The target is a DUF1659 domain-containing protein from Bacillales.

Target sequence: MNPFVFQSATMTVFYQAGVDEHGEPVVKGTTYRNLVNTVTGAQIQTVAQALVGLTDFAYIESVKTQKDLIGV

Starting nanobody, numbered sequentially along the chain: QVQLQESGGGLVQAGGSLRLSCAASGITSDILLMAWYRQTPGKQRERIAIILSVGTTGYVDSVKGRFTISRDDAKNTMYLQMNSLIPEDTAVYYCNLELYEGDRLLEFWGRGTQVTVSS

Modelled complex:
């Protein structure tokens, strides 16, 4: 019996969006919703790199966040 | 076999609009993303818009606000609505699809459709 019932998942894609006035990297994150239960890390990386690749920004990493319901 | 067929290209005056279509057939696996690319002579093919299987879209800056990518899942067809066209949009436009078969990422291309924007 699996007590976790999938509710939702998101990915937050982190990228370098430039440098600040002191020459330090500016890191930003964009969150994308509606990931399916069966998404893999490879799929996330492929999609995240494709999204960042539409910009001049440099891809850094992605974080998946998953919510599960715990029922009786 | 997956096959992609573009249509809707042609000659249009600057400021005008076109709608490109990409009909996909032979799909047996879940699509990861679909995209539009364009290529001008002597330059590398450029990805200009993507749409994810969940409906999320992305665009390069040069087309944001003018181009809209969309899908009709019932018809397995992707669209690119191109508004406020400028001569710099002149290119061959290619439909692209990525999907997984098992653990393998596969990529498919259409033959391309010419868009010519006259001044």
């Amino acid at each position: 019996m699996n007590p976790f019932v999938f509710q939702s998942a998101t990915m937050t894609v982190f990228y370098q969006a430039g440098v600040d006035e002191h020459g330090e990297p500016v890191v930003k994150g964009t969150t994308y919703r509606n990931l399916v239960n069966t998404v893999t890390g490879a799929q996330i990386q492929t999609v995240a790199q494709a999204l960042v690749g539409l910009t001049d920004f440099a891809y850094i990493e992605s974080v998946k966040t998953q919510k599960d319901l715990i029922g009786v | 076999q997956v096959q992609l067929q573009e249509s809707g290209g042609g000659l249009v005056q600057a400021g005008g609009s076109l709608r490109l279509s990409c009909a996909a057939s032979g799909i047996t696996s879940d699509i990861l993303l679909m995209a539009w690319y364009r290529q001008t002579p002597g330059k590398q093919r450029e990805r200009i818009a993507i749409i994810l299987s969940v409906g999320t879209t992305g665009y390069v800056d040069s087309v944001k606000g003018r181009f809209t990518i969309s899908r009709d899942d019932a018809k397995n067809t992707m669209y690119l609505q191109m508004n406020s066209l400028i001569p710099e949009d002149t290119a061959v436009y290619y439909c692209n699809l990525e999907l997984y078969e098992g653990d393998r990422l596969l990529e498919f291309w259409g033959r391309g459709t010419q868009v010519t924007v006259s001044s």

All structures and outcomes here come from computed models of the complex, not from measurements.

## Variant 1

Thr56Gly + Tyr100Asn came out far behind the starting design in the prediction. The binder's Thr56, in CDR2, had rested against target Tyr32, and its Tyr100, in CDR3, against target Gln43. The variant had no reliable binding pose. Both swaps removed packing surface, a plausible cause, but their effects could not be separated.

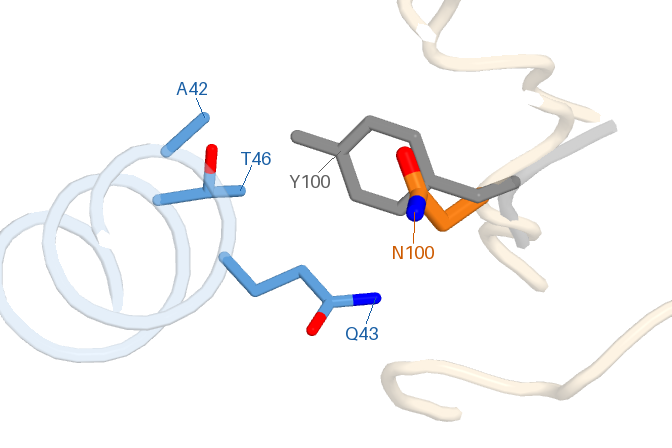
Tyr100Asn, laid onto the earlier design's pose near target Ala42, Gln43 and Thr46, with the old side chain gray, the new one orange and target residues blue. Here and below, any dashes link polar atoms that lie close in one sampled model; the discussion ignores those that don't recur across predictions.

## Variant 2

With Val54Thr + Tyr100Phe, predicted binding was stronger. Phe100 kept the contact with target Gln43 and added target Ala42, suggesting that a ring without a hydroxyl suited this stretch of helix. In CDR2, Val54 had grazed target Arg33 and Asn34, while Thr54 grazed only Asn34. Either swap could have supplied the gain, and both were carried into the running best.

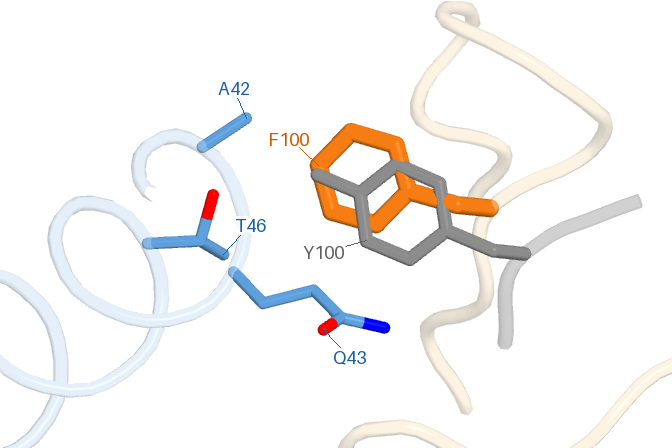
Tyr100Phe beside target Ala42, Gln43 and Thr46.

## Variant 3

Leu32Val + Glu98Asp fell behind the running best in the prediction. The binder's Leu32, in CDR1, had lain across target Gln43, Thr46 and Val47, whereas the shorter valine held no consistent contact. Asp98, like Glu98, only brushed target Thr46. The binder's Phe100 picked up Thr46 as its Leu105 let go. Leucine's lost reach seemed the likelier cause, though it was not isolated.

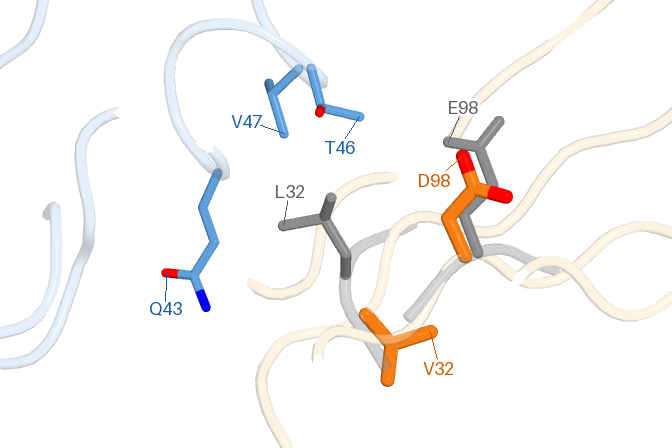
Leu32Val + Glu98Asp with target Gln43, Thr46 and Val47.

## Variant 4

Predicted binding was much weaker for Tyr59Ile + Leu105Asn. The binder's Tyr59 had been marginal to target Leu54, while Leu105, in CDR3, had pressed against target Thr46. No dependable pose emerged. A polar amide may have been a poor substitute for leucine against the threonine's methyl group, although the CDR2 swap could also have contributed.

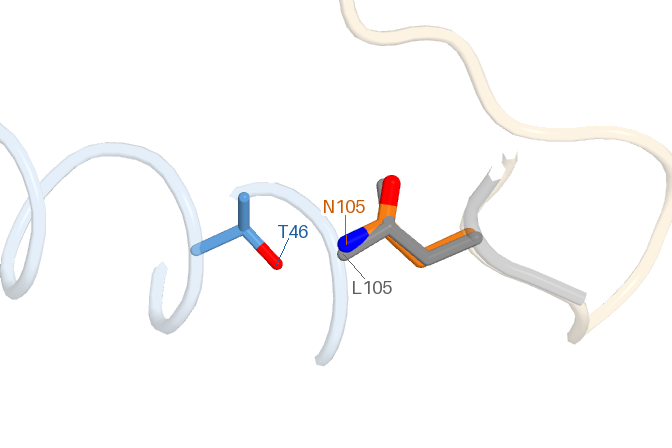
Leu105Asn next to target Thr46.

## Variant 5

Leu52Ile + Tyr59Ser came out ahead in the prediction and became the running best. In CDR2, Ile52 sat against target Val47 as leucine had, and Ser59 skimmed target Leu54 as tyrosine had. The contacts therefore did not explain the gain. Isoleucine's earlier branching may have fitted the helix better, or shedding a bulky ring at the periphery may have helped.

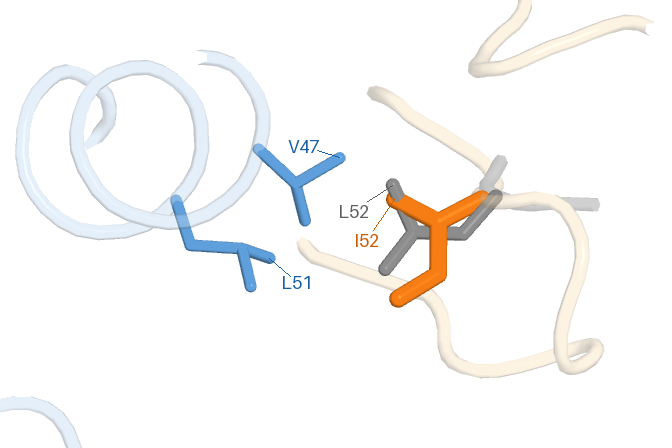
Leu52Ile with target Val47 and Leu51.

## Variant 6

Thr56Ala alone made predicted binding stronger. Alanine kept threonine's contact with target Tyr32, and the binder's Leu33, in CDR1, now reached target Val47. A methyl group was evidently enough against the aromatic ring, and trimming the side chain may have let the neighbouring loop settle closer. Ala56 was carried forward.

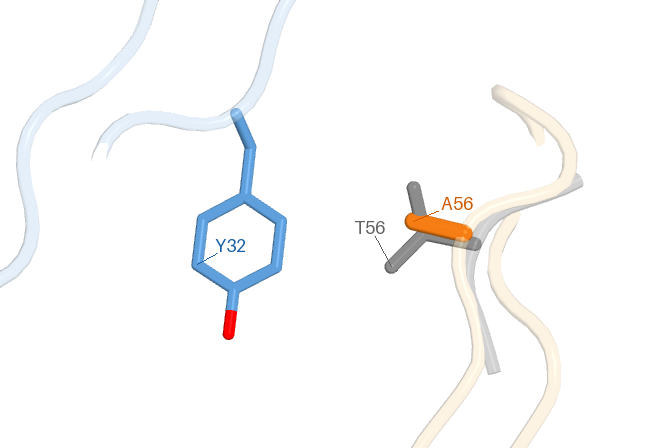
Thr56Ala against target Tyr32.

## Variant 7

The prediction put Thr54Asp + Phe100Tyr far behind the running best. Tyr100 retained the packing on target Ala42 and Gln43 and added a hydrogen bond to target Thr46. The binder's Thr54 had lightly touched target Arg33, Asn34 and Leu35, and Asp54 made similarly faint contact with target Tyr32, Arg33 and Asn34.

The contacts gave no clear reason for so large a drop. Both swaps added polarity, and the cost of stripping water from those groups may have exceeded what the hydrogen bond returned.

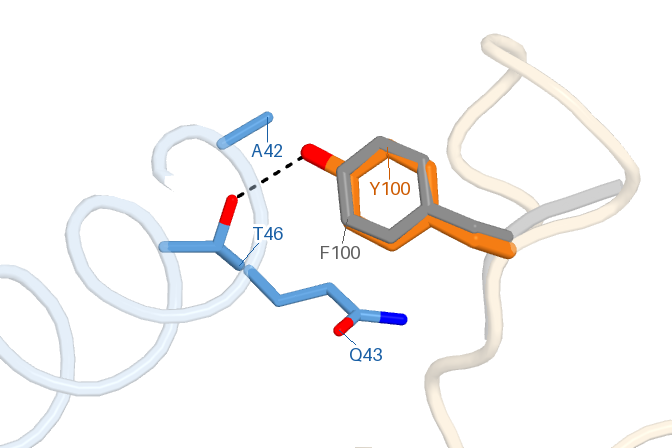
Phe100Tyr beside target Ala42, Gln43 and Thr46.

## Variant 8

Ile52Phe left predicted binding much weaker. In the running best, the binder's Ile52 nestled against target Val47 and Leu51, but with phenylalanine the complex could not be placed with confidence. Since both residues are hydrophobic, shape was the probable problem: a site that accepted leucine and isoleucine seemed to lack room for a rigid ring.

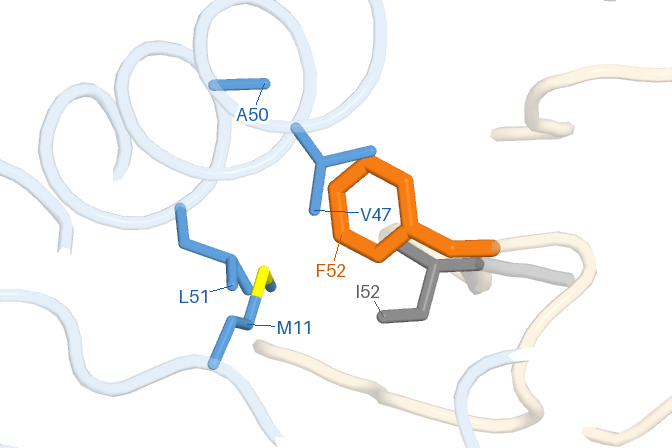
Ile52Phe among target Met11, Val47, Ala50 and Leu51.

## Variant 9

Gly58Ala + Ser59Tyr came out behind in the prediction. Both CDR2 positions stayed on the fringe, binder residue 58 near target Leu51 and Leu54 and binder residue 59 near Leu54. The framework's Arg47 gained contact with target Ala50, so lost packing did not account for the result. Glycine may have allowed a useful backbone shape, or the returning tyrosine may have been unfavorable.

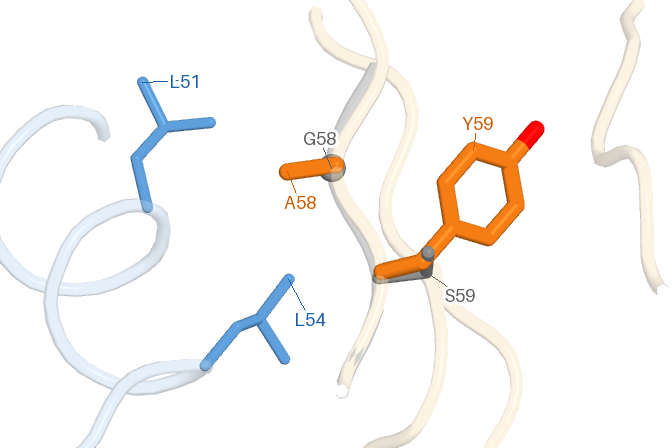
Gly58Ala + Ser59Tyr near target Leu51 and Leu54.

## Variant 10

For Leu32Thr + Leu33Val, predicted binding was far weaker. The binder's Leu32 had covered target Gln43, Thr46 and Val47, with its Leu33 also on Val47. The variant found no convincing pose. Shortening both side chains, and making one polar, probably withdrew CDR1's hydrophobic cover from the helix, though the share due to each was unknown.

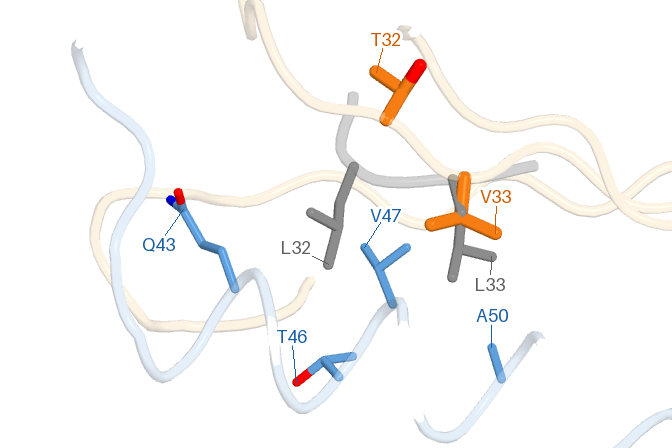
Leu32Thr + Leu33Val with target Gln43, Thr46, Val47 and Ala50.

## Variant 11

Gly58Asn + Ser59Leu landed far behind in the prediction. Where the binder's Gly58 had only grazed target Leu51 and Leu54, asparagine hydrogen-bonded to the Leu51 backbone and packed against Leu54. Leu59 remained as peripheral to target Leu54 as serine had been. These added contacts left the loss unexplained, although fitting a side chain at binder position 58 might have strained CDR2.

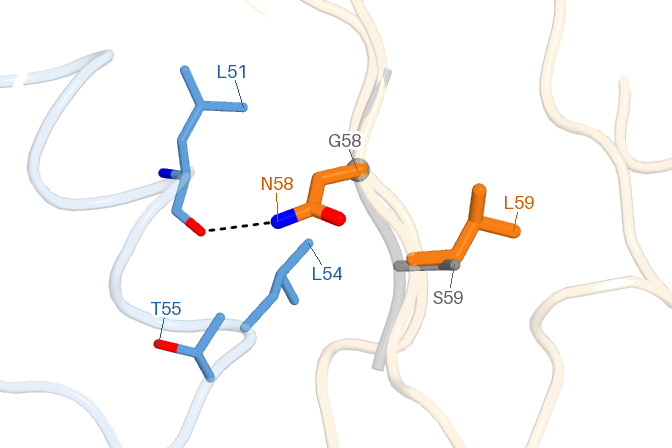
Gly58Asn + Ser59Leu near target Leu51, Leu54 and Thr55.

## Variant 12

Predicted binding became much weaker with Thr54His + Gly58Trp. The binder's Thr54 had skirted target Arg33, Asn34 and Leu35, and its Gly58 had lain just off target Leu51 and Leu54. With rings at both positions, the model gave no trustworthy pose. Crowding by tryptophan in a space left by glycine was a reasonable guess, but histidine could not be cleared.

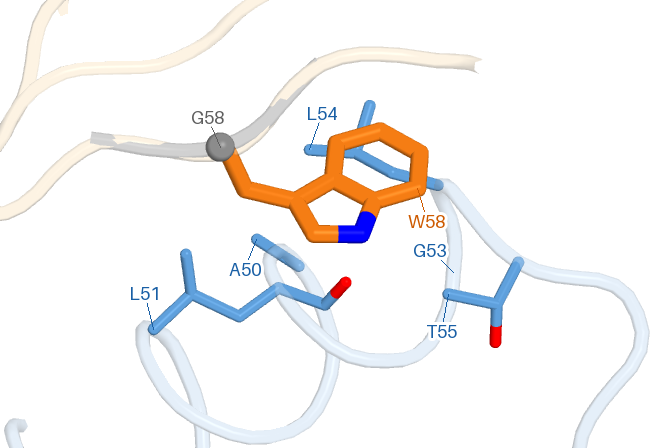
Gly58Trp, laid onto the earlier design's pose by target Ala50, Leu51, Gly53, Leu54 and Thr55.

## Variant 13

Phe100Trp came out behind the running best in the prediction. Tryptophan lay against target Ala42 and Gln43, just as phenylalanine had, so the contacts did not show why. The larger ring found no new partner, and its bulk or polar NH may have matched this patch less well than a plain phenyl ring.

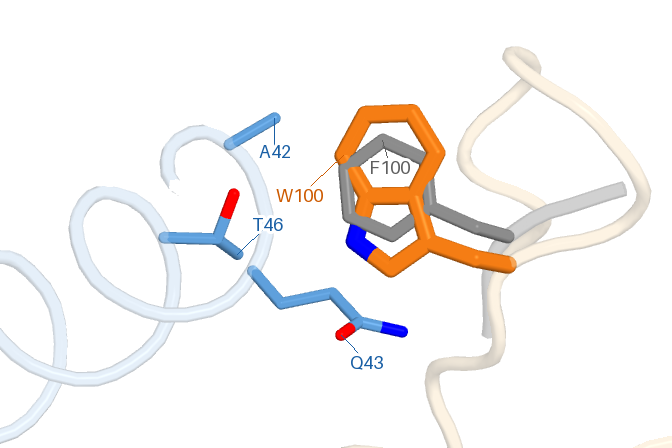
Phe100Trp beside target Ala42, Gln43 and Thr46.

## Variant 14

Thr54Ile + Gly58Arg gave weaker predicted binding. The binder's Ile54 turned threonine's glancing touch on target Leu35 into real packing, and Arg58 lay against target Leu54 and Thr55, where glycine had offered little. Fuller contact again brought no benefit. Placing a charge beside a leucine, or giving up glycine's backbone freedom, may have outweighed it, but neither swap was tested alone.

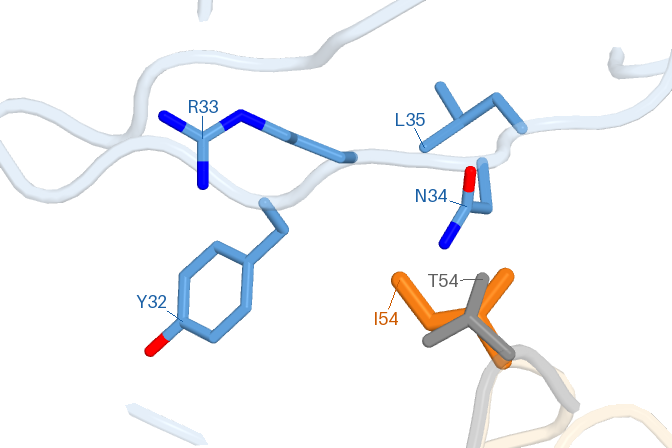
Thr54Ile with target Tyr32, Arg33, Asn34 and Leu35.

## Variant 15

In the prediction, Ile52Leu + Gly58Ala fell behind. The binder's Leu52 kept target Val47 but lost the contact isoleucine made with target Leu51. Ala58 stayed as marginal to target Leu51 and Leu54 as glycine, and the binder's Ala56 came away from target Tyr32. Together these losses suggested a less snug CDR2, which either swap could have caused.

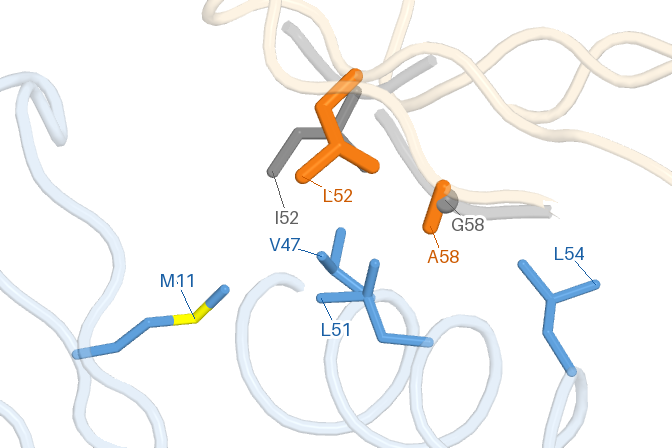
Ile52Leu + Gly58Ala with target Met11, Val47, Leu51 and Leu54.

## Variant 16

Leu32Met + Ile52Met made predicted binding far weaker. The binder's Leu32 and Ile52 had both met target Val47, the former extending to Gln43 and Thr46 and the latter to Leu51. The methionine pair yielded no reliable pose. Hydrophobicity alone seemed insufficient, and one or both positions probably needed a compact, branched shape rather than a flexible chain.

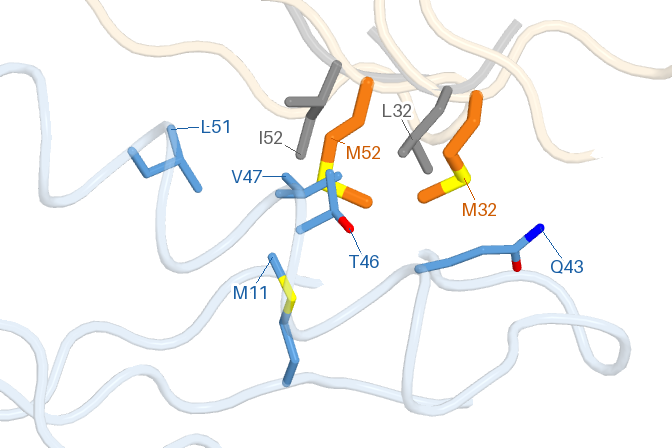
Leu32Met + Ile52Met among target Met11, Gln43, Thr46, Val47 and Leu51.

## Variant 17

Ile50Leu + Leu105Glu came out behind in the prediction. In CDR2, Leu50 kept isoleucine's contacts with target Ala50 and Leu54 and added target Leu51, while the binder's Arg47 also reached target Ala50. Glu105, however, scarcely met target Thr46, on which leucine had rested. That loss was the more visible liability, echoing the polar swap in variant 4, but Leu50's own effect remained unknown.

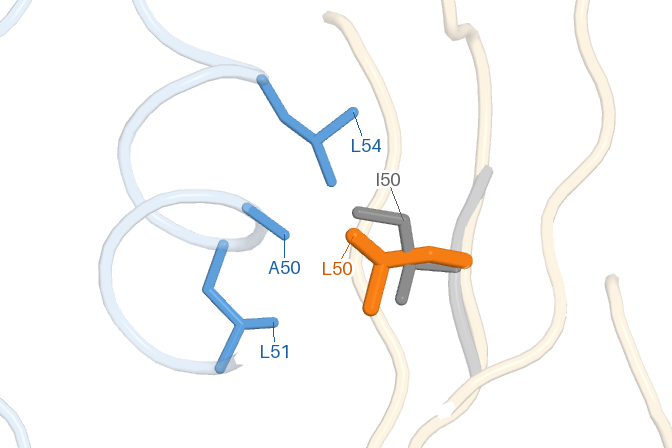
Ile50Leu against target Ala50, Leu51 and Leu54.

## Variant 18

With Glu98Tyr, predicted binding was much weaker. The binder's Glu98, in CDR3, had only brushed target Thr46, yet tyrosine left the complex without a credible pose. So faint a contact could hardly explain the drop. The ring may have crowded the interface, or glutamate may have helped hold CDR3 in shape.

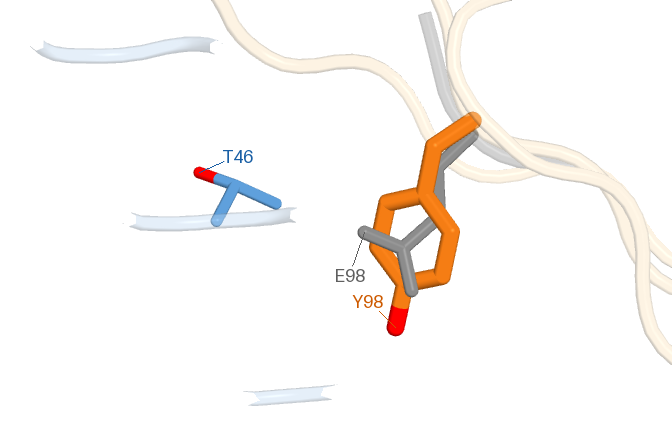
Glu98Tyr near target Thr46.

## Variant 19

Leu32Arg came out far behind in the prediction. The binder's leucine had spanned target Gln43, Thr46 and Val47, and with arginine no dependable pose remained. A long, charged side chain probably could not sit on this uncharged surface. This single swap supported what the paired valine, threonine and methionine variants had suggested, that the site favored leucine's size and shape.

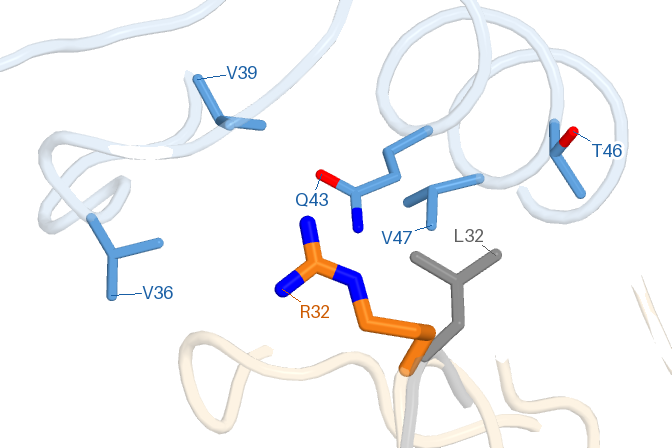
Leu32Arg, laid onto the earlier design's pose among target Val36, Val39, Gln43, Thr46 and Val47.

## The overall best

Variant 6 was the best design, carrying Leu52Ile + Val54Thr + Thr56Ala + Tyr59Ser + Tyr100Phe. Its predicted binding was much stronger than that of the starting nanobody, and its interface was modelled with confidence.

Final sequence: QVQLQESGGGLVQAGGSLRLSCAASGITSDILLMAWYRQTPGKQRERIAIIISTGATGSVDSVKGRFTISRDDAKNTMYLQMNSLIPEDTAVYYCNLELFEGDRLLEFWGRGTQVTVSS

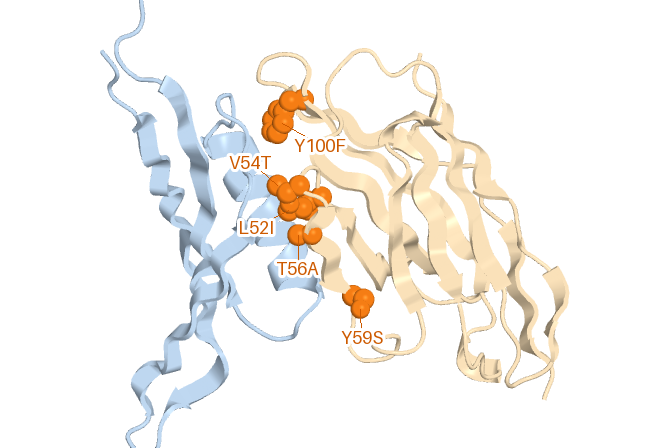
The whole final complex, with the target pale blue, the binder pale orange and the side chains that differ from the start as orange spheres.

## What this target wants

The predictions favored close, mostly hydrophobic packing along the target's helical face from Ala42 to Leu54. At its centre, target Val47 was covered by the binder's Leu32, Leu33 and Ile52, with Leu32 extending to target Gln43 and Thr46 and Ile52 to target Leu51. Branched aliphatic side chains of this size fared best. Arginine at binder position 32 and phenylalanine at 52 were each very costly alone.

At one end, the predictions favored the binder's Phe100 on target Ala42 and Gln43, and its Leu105 on target Thr46. At the other, the binder's Ile50 covered target Ala50 and Leu54, with framework Arg47 and Val60 also on Leu54. Beside the helix, target Tyr32 was better served by alanine than threonine at binder position 56.

The binder's lightly touching positions were not free to change. The best design had small residues at Thr54, Gly58 and Ser59, and it kept Glu98. Every variant that replaced Gly58 or put a polar residue at 105 fell behind, though always alongside another swap. The predictions argued against adding bulk at the rim or polarity to the core, and neither variant that gained a hydrogen bond came out ahead.